The target is Peptidase M48 domain-containing protein, from Bacteria.

Target sequence: MQFGPQKVSFRARNLILLATIMVQACATNPVTGKQDFVMMSEQQEVSLGKSYHQQVLKEYSVYQEPGLQAYVDRIGQDLAAKSHRPHLNWTFTLLDSPEVNAFATPGGYVYITRGIMAYMQDEADLAGVIGHEIGHVTARHSVR

Starting binder: MSEEEREREEMKREALKLFQEAWQELPGLIEEAEENGDEELAEKLKREENLIMVAMTEVLNSQ

Structure prediction before any mutation:
Amino acid sequence: MQFGPQKVSFRARNLILLATIMVQACATNPVTGKQDFVMMSEQQEVSLGKSYHQQVLKEYSVYQEPGLQAYVDRIGQDLAAKSHRPHLNWTFTLLDSPEVNAFATPGGYVYITRGIMAYMQDEADLAGVIGHEIGHVTARHSVR
Amino acid sequence: MSEEEREREEMKREALKLFQEAWQELPGLIEEAEENGDEELAEKLKREENLIMVAMTEVLNSQ
């Protein structure tokens, strides 16, 4: 298990603080006093992910390697089917970016760059990366 | 496109990235708080997770 809670907690805490400040600057406060009727349903989570996906596609190009995309799809769908949220419409999109990165958004959208693909040594490495990102989506605590 | 419009689009992009990154980290912090028995912190962080998702929705829907 991870030890180094201060390091992880410090960076994550600063990230949350910045995000909280930005929420106040960007939103007309659905935040304050609206928690009971603003708590996101799964359908709202999925809608958010769909909208975010369009934003990702404005920023990144999809990597045009159909064989590699199909390979990533197979691994991702197998892992997602074994998760505790297998009913989501999971997507795994290869991005044409040299950045070494993978990330997920609400609703079951997972993104993998060609840069991190070049870093992978075998299928186990890729499954580990994809599984980690699936974990971000399945480890939801706020939906009631 | 004006410089003002370009700056607004950049701010929107940066905000969404910050929110997505925070959204990713919150489950781990919530789990840590629960493991430490800090129920009050865990509940605050769960509310923050929801607020971030609401803010992401609003930014994505804004002009």

Every structure and binding effect described here is a computational prediction, not a measurement.

Problem: What do the mutations L18->K/L29->F/E43->P/E49->D do to the starting binder?

Solution: They bring a large predicted loss. The shorter D49 still touches target R140 but gives up the salt bridge to it and the hydrogen bonds to target H141 and S142. K18 leaves target L18 and A19, while F29 gains target R11, A12 and L15. Proline may also disturb the binder's second helix. The starting binder remains the parent sequence.

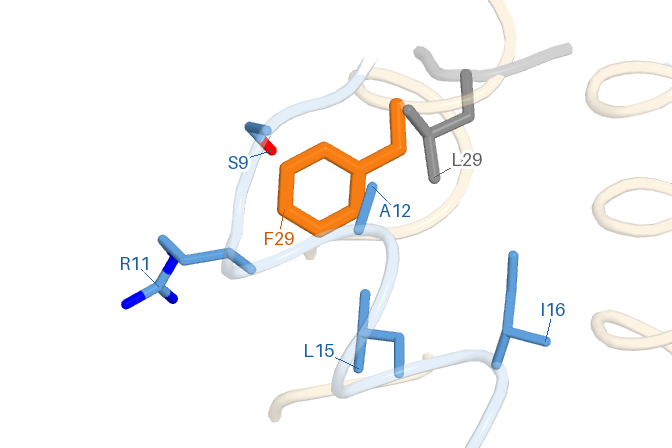
L29->F beside target R11, A12 and L15, with the old side chain gray, the new one orange and target residues blue. In every panel, a dashed line is a polar contact in that particular model; the description keeps to bonds found in a majority of the models.

Problem: How does L18->R/R47->Q/V54->F compare?

Solution: Predicted binding is about level, so the parent sequence stays. Where valine met target V38, the larger F54 also covers M39 and M40, and Q47 reaches target F37. These additions may be offset as R18 lets go of target L18 and A19 and binder E49 loses its salt bridge.

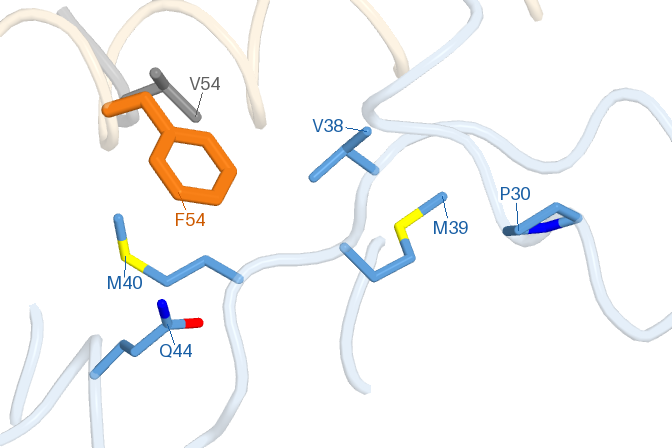
V54->F with target V38, M39 and M40.

Problem: What happens with F19->Y/V54->E/T57->E/E58->L?

Solution: This design is a poorer predicted binder. Binder F19 rested against target A19, M22 and V23, but tyrosine finds no lasting hold, perhaps because its hydroxyl suits that nonpolar patch badly. The charged E54 loses target V38, and contacts at binder positions 57 and 58 are unchanged.

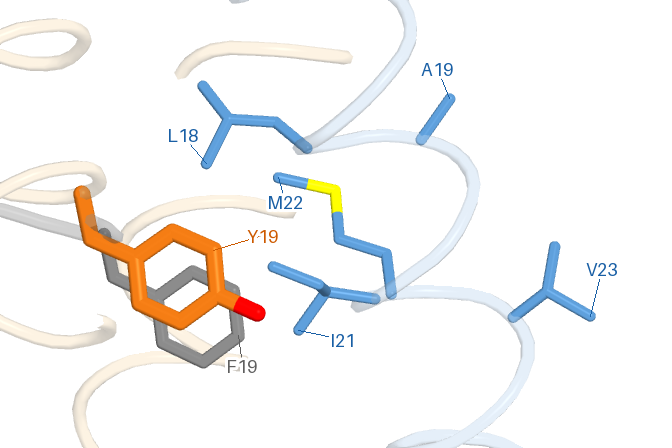
F19->Y near target A19, M22 and V23.

Problem: What is the effect of A15->K/K46->R/R47->Q?

Solution: It is a predicted gain, and this design becomes the parent sequence. K15 reaches target M22, which alanine did not, plausibly using lysine's long hydrocarbon stem. R46 keeps the contact with target H141, Q47 has no regular partner, and binder V54 picks up target M40. No single mutation can be credited.

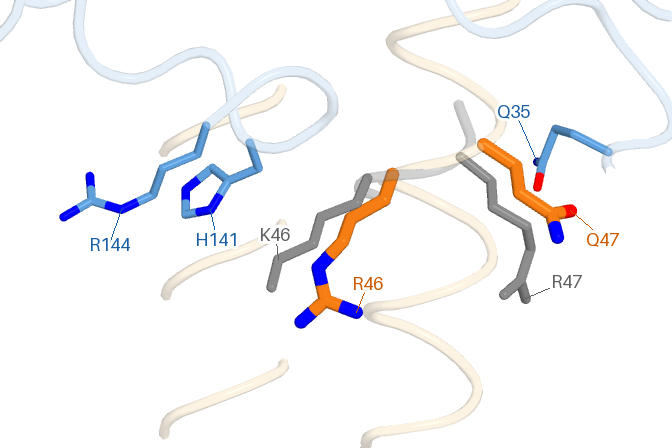
K46->R/R47->Q with target Q35, H141 and R144.

Problem: How does E49->Y/N50->Y/V54->F/T57->G fare?

Solution: The design is expected to be a stronger binder. Y49 trades hydrogen bonds to the target backbone for contact with target V143, staying against R140. Y50 also gives up backbone hydrogen bonds and spreads over target F37, V38, M39, M40 and V143. F54 extends from target M40 to V38 and M39, while G57 only grazes target L48. Burying this nonpolar loop surface under rings probably outweighs the lost bonds. All four mutations join the parent sequence.

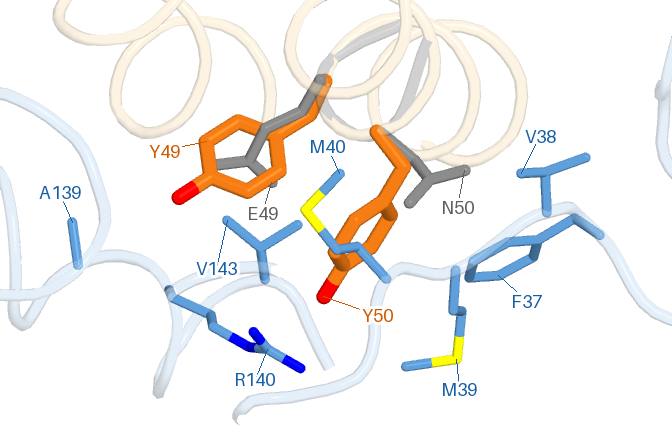
E49->Y/N50->Y among target F37 to M40, R140 and V143.

Problem: What follows from Q47->L/Y49->W/M53->N/E58->H?

Solution: A large predicted loss follows, with no reliable placement of the binder. In the parent sequence, M53 sits among target M40, E45, L48 and P106, and a short polar asparagine may fill that space poorly. Tryptophan might also crowd the site of binder Y49.

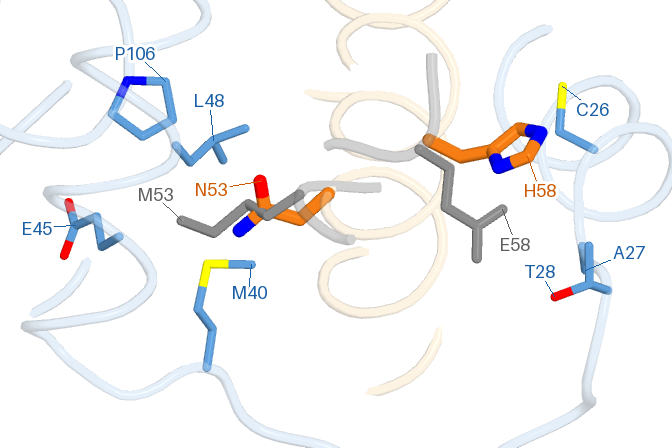
M53->N/E58->H overlaid on the parent sequence's pose, with target C26, M40, L48 and P106.

Problem: Where does K12->L/W23->L/E43->Y/M56->F lead?

Solution: It gives a much poorer predicted binder, whose position on the target is uncertain. Binder W23 had spanned target A104, T105, P106, H136 and V137, an area leucine probably cannot cover. A rigid F56 may also fit less easily than methionine against target L48, Y52 and P106.

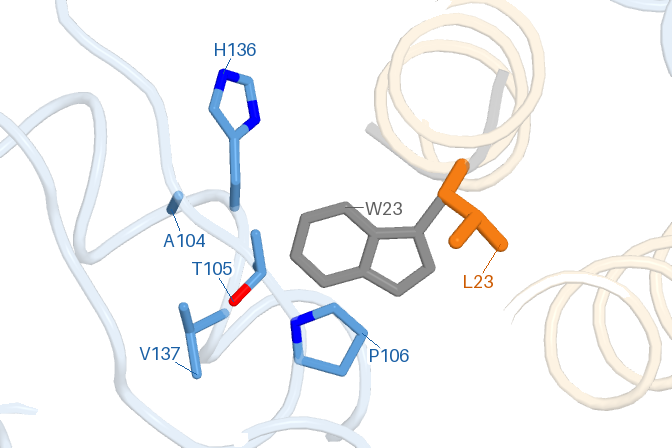
W23->L overlaid on the parent sequence's pose, with target A104 to P106, H136 and V137.

Problem: What does K15->Q/L18->F/R46->Y/Y50->R change?

Solution: Binding is expected to be far weaker. The binder shifts, and R50 holds target V38 and M39 but not F37, M40 or V143, suggesting that arginine cannot replace the ring. Q15 and F18 both lose the target helix around M22, and Y46 moves from target F37, V143 and R144 to R140.

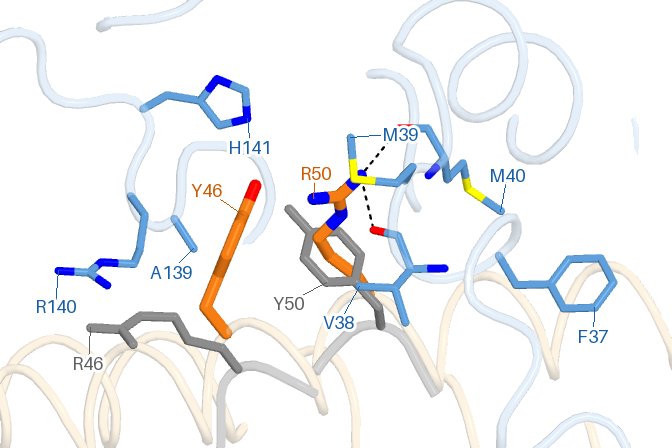
R46->Y/Y50->R with target F37 to M40 and R140.

Problem: How about E9->P/L29->Y/E35->D/E48->W?

Solution: The result is a predicted loss. W48 forfeits the hydrogen bond that glutamate made to target T20, while Y29 exchanges target I16 for a hydrogen bond to R11. Neither P9 nor D35 engages the target, although proline could unsettle the binder's first helix.

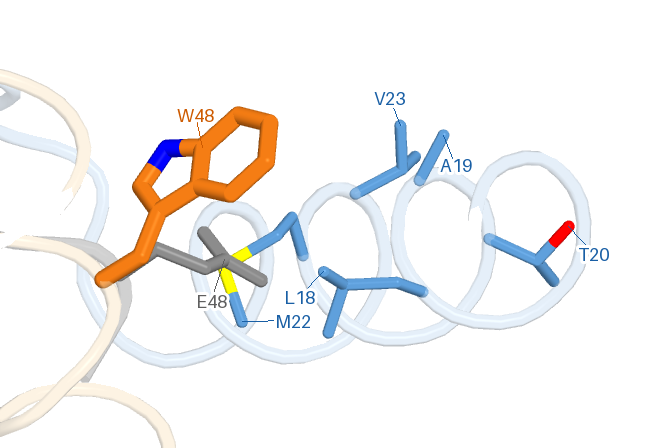
E48->W near target A19, T20 and V23.

Problem: What comes of E21->F/A22->N/Y49->I/Y50->R?

Solution: This is a far poorer predicted binder. R50 loses tyrosine's broad nonpolar contacts and lies near target R144, where the positive charges may repel. I49 moves from target R140 and V143 to H141 and S142. F21 settles against target L15, which N22 merely brushes, but that apparently does not compensate.

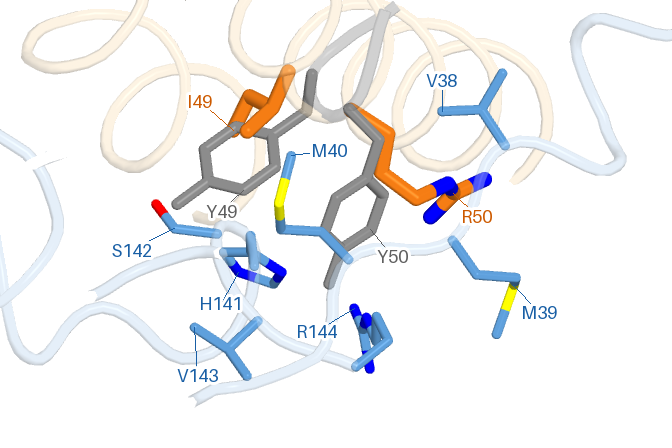
Y49->I/Y50->R with target V38 to M40 and H141 to R144.

Problem: How does the binder respond to L29->K/I52->V/F54->Y?

Solution: It is expected to be a weaker binder. Y54 keeps phenylalanine's contacts and adds a hydrogen bond to the backbone of target M39. However, the pose moves, K29 loses target I16 and the shorter V52 loses target A19. A looser grip on that target helix seems the likelier cause.

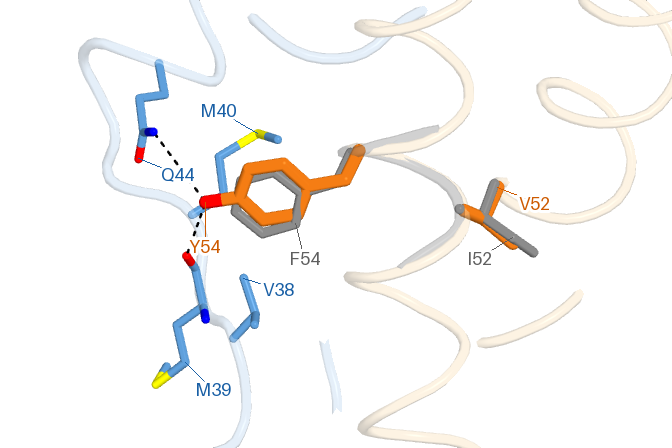
I52->V/F54->Y with target V38, M39 and M40, the old binder overlaid on the new pose.

Problem: What results from E48->K/Y49->R/F54->V?

Solution: The predicted loss is large. K48 drops the hydrogen bond to target T20, and R49 leaves target R140 and V143 to bond with the backbone of H136. V54 only skims target M40, where the ring also covered V38 and M39. This fits a preference for aromatic cover on these loops.

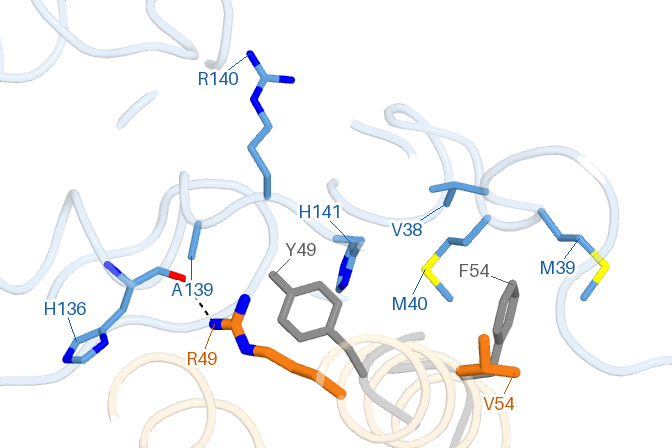
Y49->R/F54->V with target V38 to M40, H136 and R140.

Problem: What does E31->D/E32->M/E43->F do?

Solution: Predicted binding is essentially unchanged, and the parent sequence is kept. F43 meets target F37 as glutamate did, and D31 scarcely reaches target S142. M32 adds contact with target Q6 and V8, and binder E21 gains a salt bridge to target R11. The contacts do not explain why this brings no benefit.

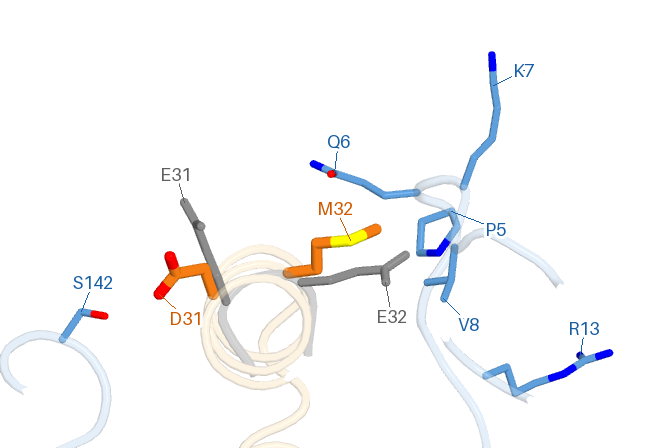
E31->D/E32->M with target Q6, V8 and S142.

Problem: How does Q20->W/A22->N/L29->R turn out?

Solution: Expect a much weaker binder, with no trustworthy pose. Binder Q20 had hydrogen-bonded to the backbone of target A104, in a strand, and bulky tryptophan may not reproduce that geometry. R29 also puts a charge where leucine lay against target I16.

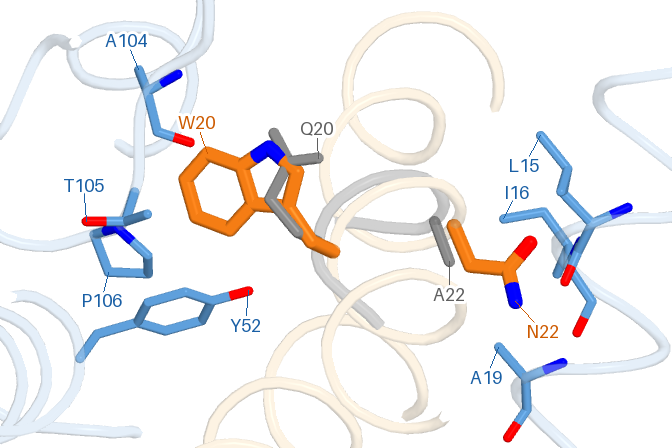
Q20->W/A22->N overlaid on the parent sequence's pose, with target L15, Y52 and A104.

Problem: And what about Q20->H/A22->K/E32->Y/G57->V?

Solution: This too is a large predicted loss, and the new contacts cannot be assigned with confidence. Histidine may miss the bond to target A104, or lysine may crowd target L15, I16 and A19, which alanine lightly touched. Binder positions 20 and 22 again change together, so their effects cannot be separated.

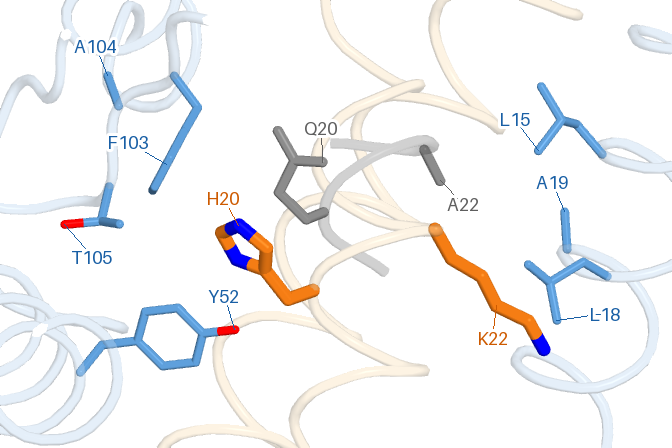
Q20->H/A22->K with target L15, A19, F103 and A104.

Problem: What is the outcome of P27->K/E32->M/E48->T?

Solution: The design is a much poorer predicted binder and finds no convincing position. It replaces binder P27, which lay against target A139 and V143, and binder E48, which bonded to target T20. Those mutations are the likelier causes, since E32->M appeared earlier in a neutral design.

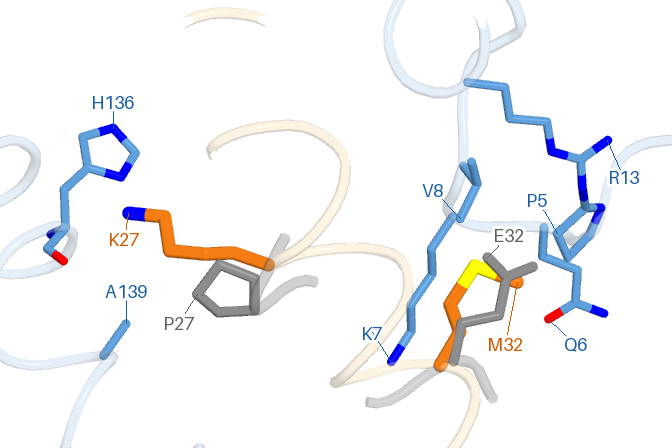
P27->K/E32->M overlaid on the parent sequence's pose, with target Q6, V8, H136 and A139.

Problem: How does E9->Y/L26->F/L51->Y perform?

Solution: It is expected to bind far more weakly. Y51 gains target M22, but F26 loses target I16, and Y9 stays at the fringe. The binder changes position, its K12 and K15 parting from target Q55 and M22 respectively. Perhaps the added rings are too bulky beside the target helix.

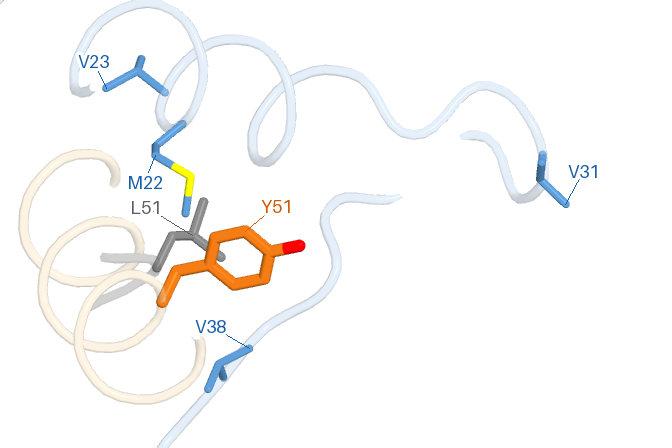
L51->Y near target M22 and V23.

The best design overall carries A15->K/K46->R/R47->Q and E49->Y/N50->Y/V54->F/T57->G, and is a far better predicted binder than the start.

Final binder: MSEEEREREEMKREKLKLFQEAWQELPGLIEEAEENGDEELAEKLRQEYYLIMFAMGEVLNSQ

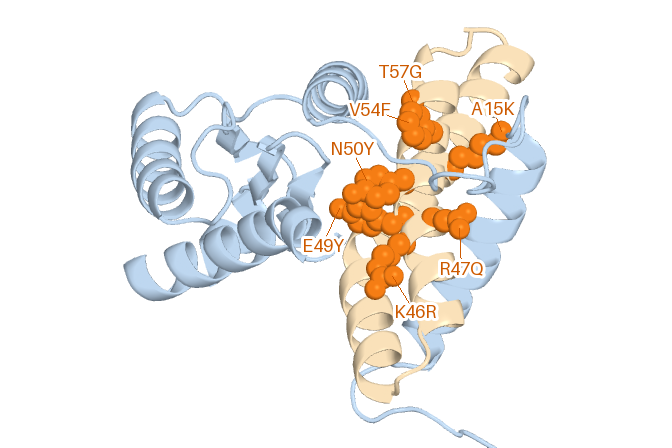
The final complex, with the target pale blue, the binder pale orange and side chains that differ from the start as orange spheres.

Because mutations came in groups, the lessons for single positions are inferences. On the binder's second helix, the predictions favor aromatic Y49, Y50 and F54 covering target F37 to M40, R140 and V143. They also favor flexible, nonpolar M53 and M56 against target L48 and P106. On the first helix, they favor a broad W23 between target P106 and H136, Q20 bonding to the backbone of target A104, and a compact P27 by target A139.

Along the target helix from I16 to V23, the preferred binder side chains are nonpolar L18, F19, L26, L29 and I52, a long K15, a small A22, and E48 as a hydrogen-bond partner for target T20. The predictions argue against arginine at binder position 50, smaller side chains at 23, 53 or 54, added bulk at 20, 22 or 26, and new prolines within the helices.